Side-chain changes in a nanobody designed against a Lachnospiraceae HEPN domain protein

The target, a HEPN domain protein from Lachnospiraceae, is modelled with this sequence: MDKEMQELLKYRFDRAVETLEVAKELYASGKFRDSNNRSYYAAFYAIKAIYTIRGLDFKKHKTLLANFNKEYVATEIFPREIGRKISTLALIREQSDYNDFYMASKQESQQQVEIAEELITLVREYLNKEGYIV

The starting binder is a nanobody (VHH) with this sequence: EVQLVESGGGLVQPGRSLTLSCAASGFTESIKFMTWYRQAPGKQRELVAFILNGHIYYADSVKGRFTISRDNAKNSIYLQMNSLRPEDTALYYCAAKHINLLSFLGEYDYWGQGTQVTVSS

Computed backbone of the complex, before any changes:
Amino acid sequence: MDKEMQELLKYRFDRAVETLEVAKELYASGKFRDSNNRSYYAAFYAIKAIYTIRGLDFKKHKTLLANFNKEYVATEIFPREIGRKISTLALIREQSDYNDFYMASKQESQQQVEIAEELITLVREYLNKEGYIV
Amino acid sequence: EVQLVESGGGLVQPGRSLTLSCAASGFTESIKFMTWYRQAPGKQRELVAFILNGHIYYADSVKGRFTISRDNAKNSIYLQMNSLRPEDTALYYCAAKHINLLSFLGEYDYWGQGTQVTVSS
Repeated sequence: MDKEMQELLKYRFDRAVETLEVAKELYASGKFRDSNNRSYYAAFYAIKAIYTIRGLDFKKHKTLLANFNKEYVATEIFPREIGRKISTLALIREQSDYNDFYMASKQESQQQVEIAEELITLVREYLNKEGYIV
Repeated sequence: EVQLVESGGGLVQPGRSLTLSCAASGFTESIKFMTWYRQAPGKQRELVAFILNGHIYYADSVKGRFTISRDNAKNSIYLQMNSLRPEDTALYYCAAKHINLLSFLGEYDYWGQGTQVTVSS
């Protein structure tokens, strides 16, 4: 295994974990819109970490999520239901960022944090199974 | 063991500035997430600002007036507080934690004793 690849992968995966910790703190502090934003990006960075081992860097969110669903969710490498949960993260983030009238609730934001954590856990398990230390 | 010591609090007039410091000592190498909280008497503790590597957050009530920074060589974080208002009066705490995926909900591992900031005429 390439040492530089292992270090890059660890760095990118750690970015997802750090972003999740930010989301948790924002949630605990009642900053629900901001927490929803960070939960989405935590998931986004976790998915980007998967593509690191294939040398791919999808810059557009829609492209990254579409390819992940096609290659990893539809194929059941990841549980099928995670695809719907990721779609929910993206929708709630979009409403929280751009809809001035959107009322982000405590229960909703807790769900987004939980989804992001679930995805990061699954990504870690996948990367470890593929022989990477994360 | 890590110890956190805040300093820089005091009594100031509205519109003035203060700089708070939080110095960490002990085994600090893996401390990445550091936070300023404040608590006014009879109120719940509230988040003021945090720093995690390059991630910085400010509560809306202080955004544009307060700046958090970190000096890794001194194992310290700072809170520059400008344009202070009476509602900024509180005991200000520093907190820190390690980051790992297996962590439970965002419990801080270390807490300072706090430094008092009083803003009044």

Numbering is sequential along each chain and follows no antibody scheme. The site is largely helical, with the target's acidic Glu18, Glu21 and Glu25 lying beside its nonpolar Val22 and Leu26. The starting binder covers this stretch with Phe33 of CDR1 and Phe50 of CDR2. From CDR3, Lys97 forms a salt bridge with target Glu21, and Leu101 reaches target Ile120 and Arg124.

All structures and outcomes here are predictions from a structural model, plausible but untested by experiment. Each candidate is built from the best design so far, called the template, and compared with it.

K97R+I99L+L101F scores below the starting design, which remains the template. Before these CDR3 changes, Lys97 and Ile99 meet target Glu21, and Leu101 rests against target Ile120 and Arg124; afterwards, the binder cannot be placed reliably. Charge and nonpolar character are conserved, so side-chain shape may be the difficulty, although no single change can be blamed.

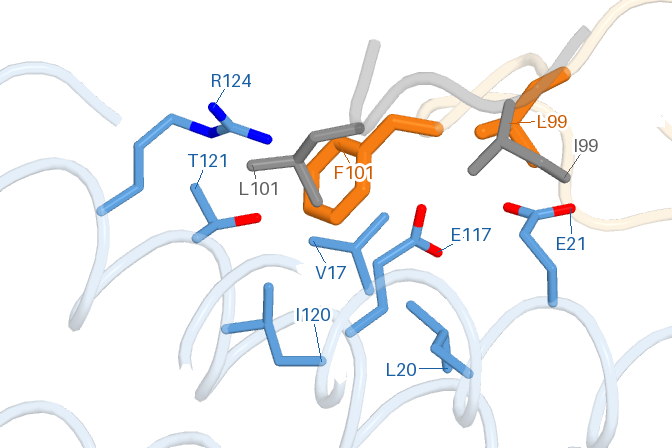
L101F and I99L near target Val17, Glu21, Ile120 and Arg124, with old side chains gray, new ones orange and target residues blue. Here and below, any dashes link polar atoms that lie close in one sampled model; some don't hold up in repeat predictions, and the text doesn't count them.

G54E comes out ahead in the prediction and becomes the template. Gly54, in CDR2, has no consistent contact with the target, whereas the glutamate brings a negative charge close to target Glu18. Like charges ordinarily repel, so the contacts do not explain the gain.

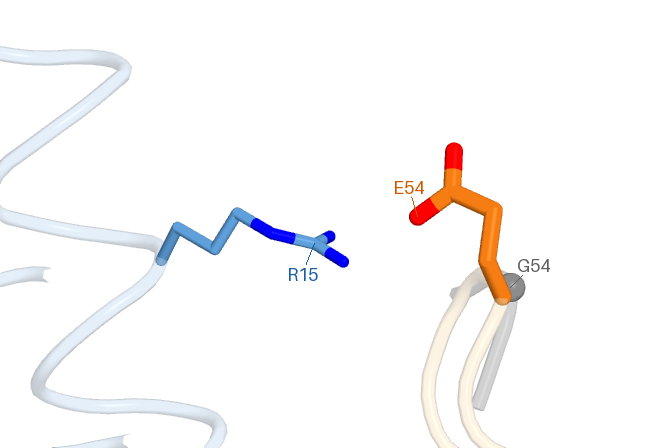
G54E shown with target Arg15.

L52V+L101E+S103Q is far inferior by the score and is dropped. In the template, Leu52 touches target Glu18, Ser103 hydrogen-bonds to target Glu21, and Leu101 lies among target Val17, Ile120 and Arg124. The candidate has no dependable bound arrangement. Placing a carboxylate against a partly nonpolar patch is a plausible cost, even with an arginine nearby, but the other changes may contribute.

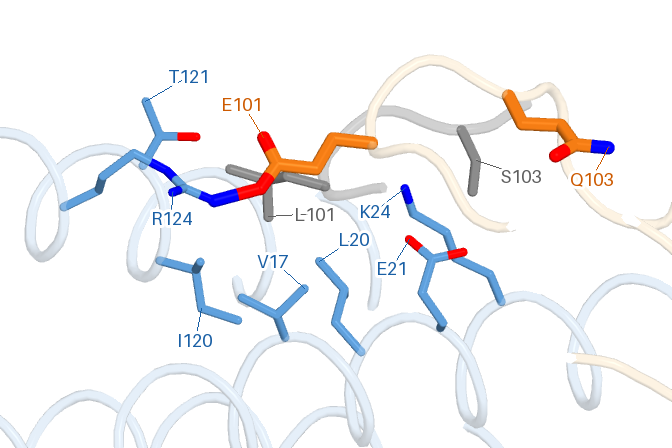
L101E and S103Q with target Val17, Glu21, Lys24, Ile120 and Arg124.

F33R+N100G+L105Y scores far below the template, and its position on the target is uncertain. Binder Phe33 had spanned target Glu21, Val22 and Glu25, Leu105 had leaned on target Lys24 and Tyr27, and Asn100 had only grazed target Glu21. Arginine might seem suited to the acidic surroundings of position 33, but it may be a poor substitute for a broad nonpolar ring.

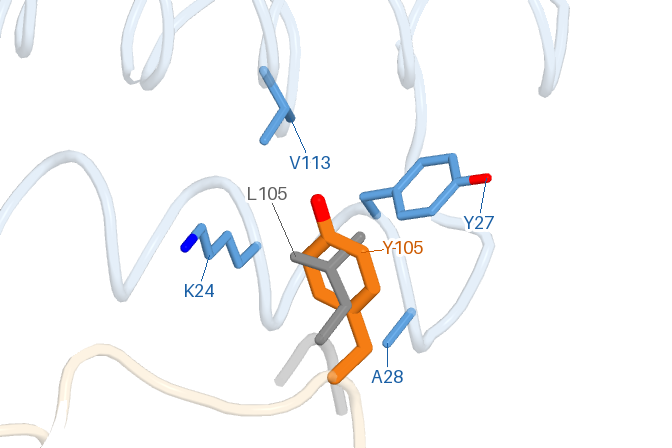
L105Y beside target Lys24, Tyr27, Ala28 and Val113.

With F33Y+H55Y+L102D, the design comes out far behind in the prediction, and no reliable complex emerges. The changes add a hydroxyl to the binder's Phe33 ring, enlarge the CDR2 residue touching target Val22, and put an acid where Leu102 brushed target Lys24 and Glu117. Crowding near Val22 and repulsion from Glu117 are both possible explanations.

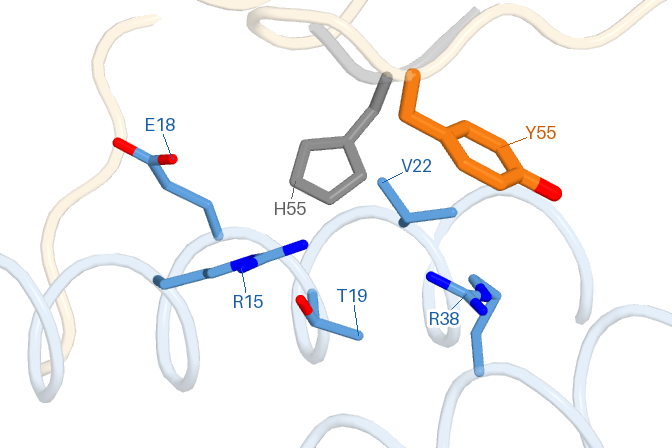
H55Y among target Arg15, Glu18, Thr19, Val22 and Arg38.

E54W+Y57N, both in CDR2, scores far below the template and leaves the binding mode unresolved. Tryptophan removes the like charge near target Glu18 but adds considerable bulk. Asparagine gives up a tyrosine that lies along target Leu26 and Lys31 and hydrogen-bonds to target Asp34, and it is probably too short to do both jobs.

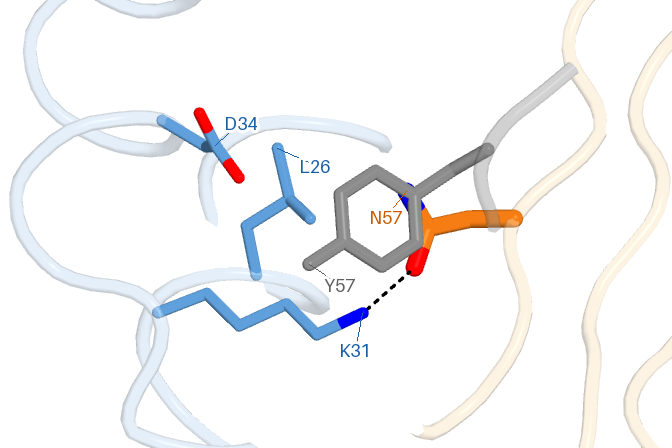
Y57N with target Leu26, Lys31 and Asp34.

F50Q+Y57D+K97N is greatly inferior by the score, and the model finds no convincing placement for it. The binder loses the ring covering target Val22, Glu25 and Leu26, the tyrosine reaching target Asp34, and the positive charge paired with target Glu21. Less aromatic surface and more negative charge probably both suit this acidic site poorly.

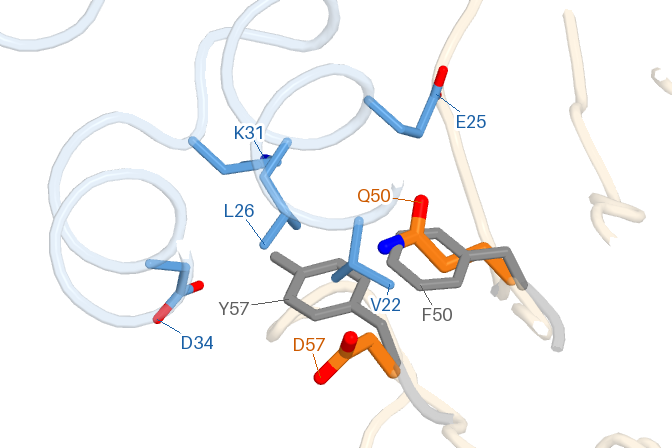
F50Q and Y57D, with the variant laid onto the earlier design's pose, near target Val22, Glu25, Leu26, Lys31 and Asp34.

H55Q+L102G scores far above the template and replaces it. Where binder His55 only touched target Val22, Gln55 keeps that contact and hydrogen-bonds to target Thr19 and Arg38, as a flexible amide that both donates and accepts can do. In CDR3, Gly102 trades leucine's marginal contacts for a backbone hydrogen bond to target Glu117, perhaps because the main chain can approach more closely. Binder Lys97 also gains a salt bridge to target Glu25, and binder Glu54 is no longer close to target Glu18. The credit cannot be divided between the two changes.

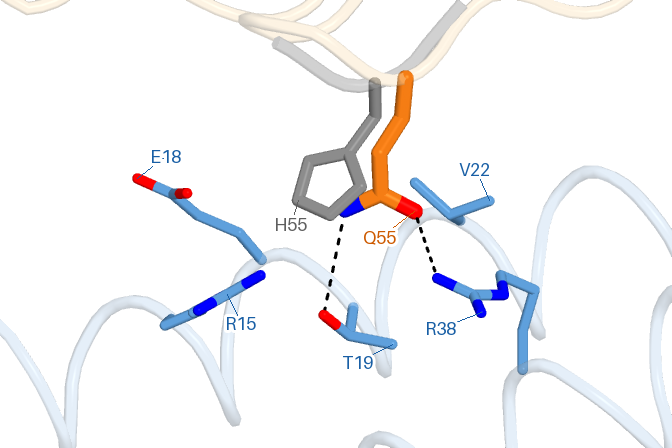
H55Q among target Arg15, Glu18, Thr19, Val22 and Arg38.

Q55H+G102F comes out far behind this template in the prediction. The restored histidine still meets target Val22 but lacks the bonds to Thr19 and Arg38, while binder Phe102 presses against target Glu117 without the backbone bond. Binder Glu54 is again near target Glu18, and Leu101 loses target Arg124. This supports the value of the hydrogen bonds, though again both positions change together.

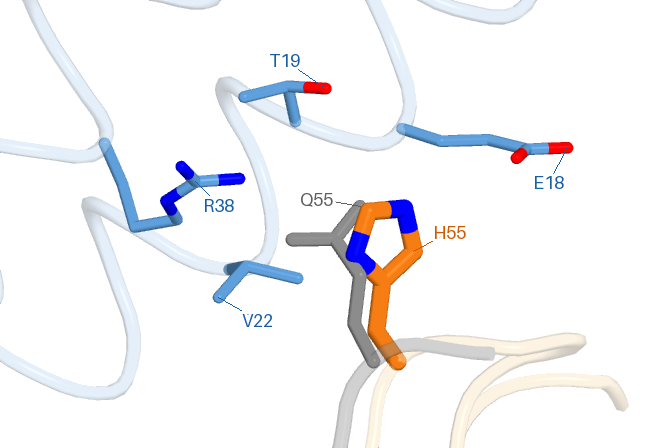
Q55H with target Glu18, Thr19, Val22 and Arg38.

F50R+L52Y+L105I scores far below the template and cannot be positioned with confidence. Arginine puts a charge where binder Phe50 covered target Val22, Glu25 and Leu26, and tyrosine adds bulk where Leu52 met target Glu18 and Val22. Isoleucine alters the branching against target Lys24 and Tyr27. Any of these could spoil a close fit.

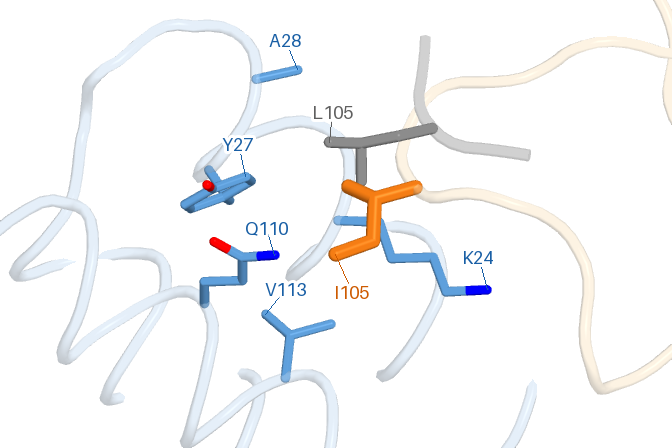
L105I near target Lys24, Tyr27, Ala28, Gln110 and Val113.

I99V+N100G+F104S is superior by the score, and all three CDR3 changes are carried forward. Val99 keeps isoleucine's contacts with target Val17, Glu18 and Glu21, position 100 still only skims the surface, and neither residue at 104 engages it consistently. Binder Leu101 gains contact with target Val17. Smaller residues may let the loop settle better, but the contacts explain little of the improvement.

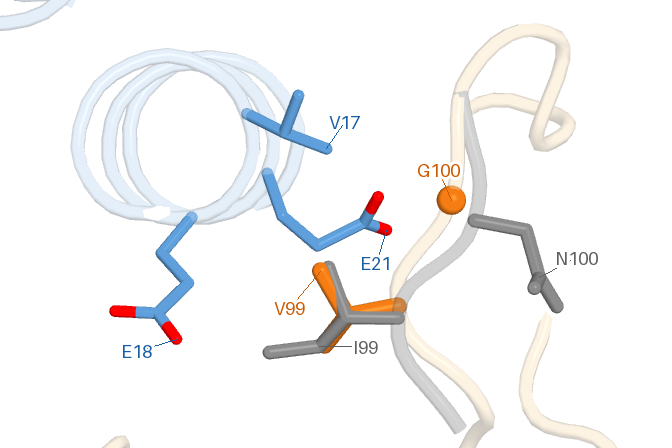
I99V and N100G beside target Val17, Glu18 and Glu21.

The candidate F33H+Y57N+L101I comes out far behind in the prediction. It does form new hydrogen bonds, from His33 to target Glu21 and from Asn57 to target Lys31. However, His33 lacks phenylalanine's contact with target Val22, Ile101 exchanges target Val17 for Glu117, and binder Phe50 loses target Leu26. The added polar bonds apparently do not compensate for reduced cover of nonpolar residues.

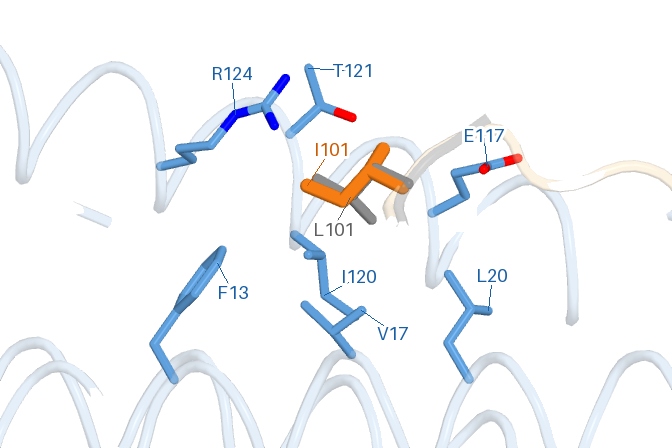
L101I with target Phe13, Val17, Leu20, Glu117, Ile120 and Arg124.

V99M+S103A+L105V is far inferior to the template by the score. Met99 loses contact with target Val17. Ala103 retains the backbone bond to target Lys24 but, lacking a hydroxyl, forfeits serine's side-chain bonds to Glu21 and Lys24. Val105 keeps target Lys24 and Tyr27 and adds Ala28. The lost contacts may contribute, but none is isolated as the cause.

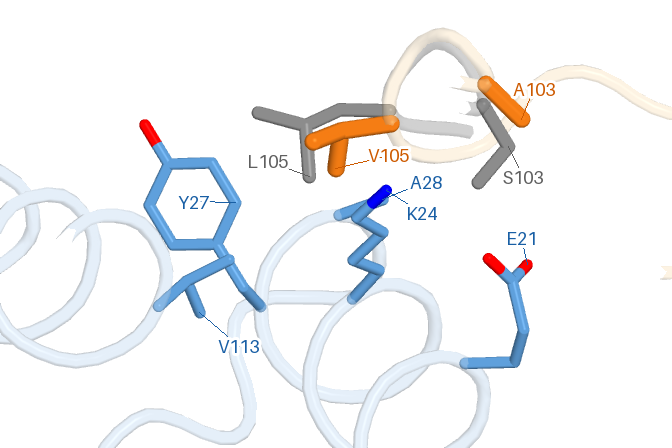
L105V and S103A near target Glu21, Lys24, Tyr27, Ala28 and Val113.

K32R+N53S+Y108T scores above the template and takes its place. In CDR1, Arg32 preserves lysine's salt bridge to target Glu18 and also lies against that residue, as its broad guanidinium group may allow. Ser53 maintains the CDR2 hydrogen bond to the same glutamate. Thr108 gives up tyrosine's contact and hydrogen bond with target Glu25, while binder Leu105 extends its contacts to target Gln110 and Val113. The tyrosine thus seems dispensable in this combination.

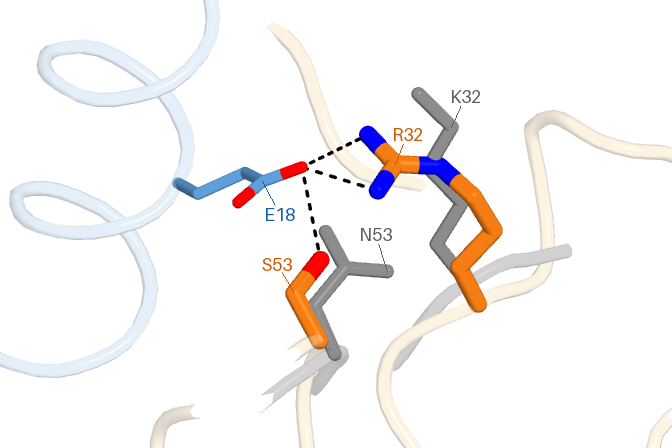
K32R and N53S with target Glu18.

T35K scores about level with the template and is not kept. Binder Thr35 scarcely reaches target Glu25, whereas the longer lysine forms a salt bridge with it. Among other shifts, binder Lys97 loses its own bridge to Glu25, which suggests that one lysine merely takes over from the other.

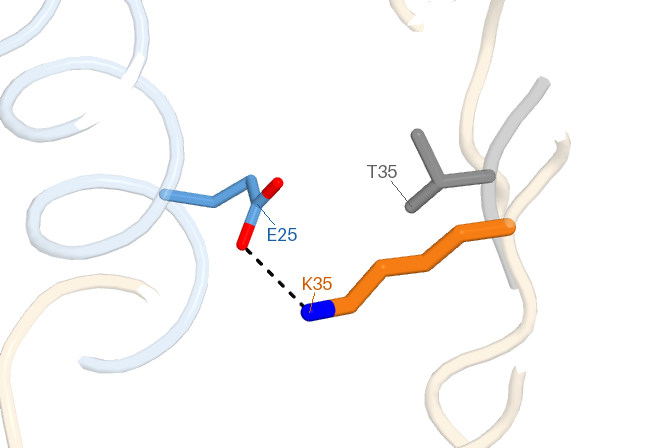
T35K beside target Glu25.

K97E comes out far behind in the prediction, with no trustworthy bound arrangement. The template's Lys97 bridges target Glu21 and Glu25, and a glutamate there would replace attraction with repulsion. Because this change is made alone, it is the most direct evidence that the charge at this position matters.

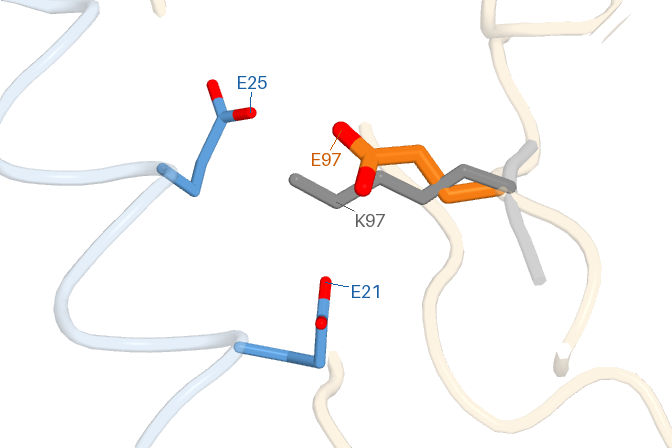
K97E, with the variant laid onto the earlier design's pose, near target Glu21 and Glu25.

E54D+S103L+L105G is roughly equal by the score, so the template stands. Binder Glu54 by now forms a salt bridge with target Arg15 while lying near Glu18; the shorter aspartate keeps the bridge without the like-charge approach. Leu103 loses the bonds to target Glu21 and Lys24, and Gly105 loses target Lys24, Tyr27, Gln110 and Val113. The links from binder Lys97 to target Glu21 and from Gly102 to target Glu117 also disappear. Reduced repulsion may offset some of this, but the contacts do not readily explain the unchanged outcome.

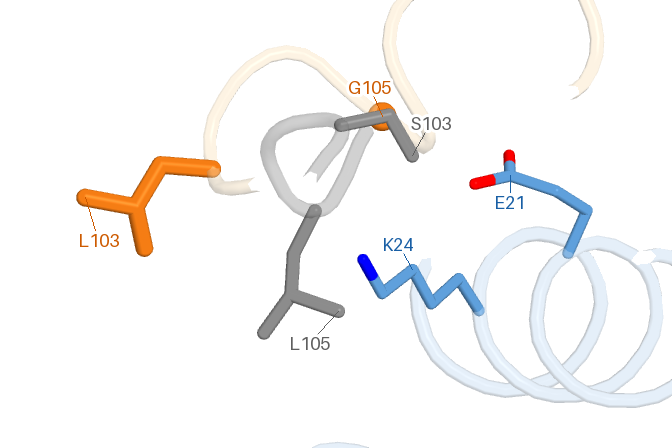
L105G and S103L, with the old binder laid onto the new pose, near target Glu21 and Lys24.

The best design overall carries K32R+N53S+G54E+H55Q+I99V+N100G+L102G+F104S+Y108T. It scores far above the starting design, and its interface is predicted with confidence.

Its sequence is: EVQLVESGGGLVQPGRSLTLSCAASGFTESIRFMTWYRQAPGKQRELVAFILSEQIYYADSVKGRFTISRDNAKNSIYLQMNSLRPEDTALYYCAAKHVGLGSSLGETDYWGQGTQVTVSS

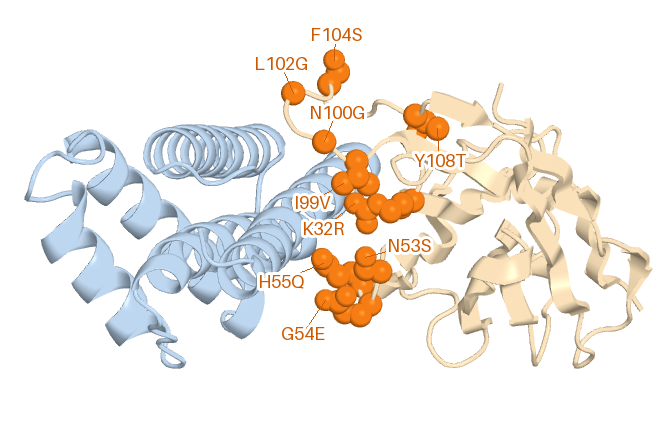
The whole final complex, with the target pale blue, the binder pale orange and side chains that differ from the start as orange spheres.

Against this target, the predictions favor a binder that meets the row of glutamates with positive charges and hydrogen-bond donors. Lys97 pairs with target Glu21 and Glu25, Arg32 and Ser53 engage target Glu18, and framework Tyr37 bonds to target Glu25. They also favor nonpolar cover beside those charges, with aromatic rings at binder positions 33, 50 and 57 over target Val22 and Leu26, and leucine at 101 against target Val17, Ile120 and Arg124. The largest predicted gain comes from glutamine at 55, reaching target Thr19 and Arg38, together with glycine at 102 beside target Glu117. An acid at 54, near target Arg15, is favored over glycine, and smaller residues at 99, 100 and 104 are favored as a group.

The predictions most clearly disfavor an acid at binder position 97. Candidates that replace Phe33, Phe50, Tyr57 or Leu101 also all fall behind, although that evidence comes from combined changes. Contacts from binder Ser103, Leu105 and Tyr108 can be given up in some combinations. An added polar bond brings no predicted advantage in the cases where it displaces an existing one or accompanies a loss of nonpolar cover.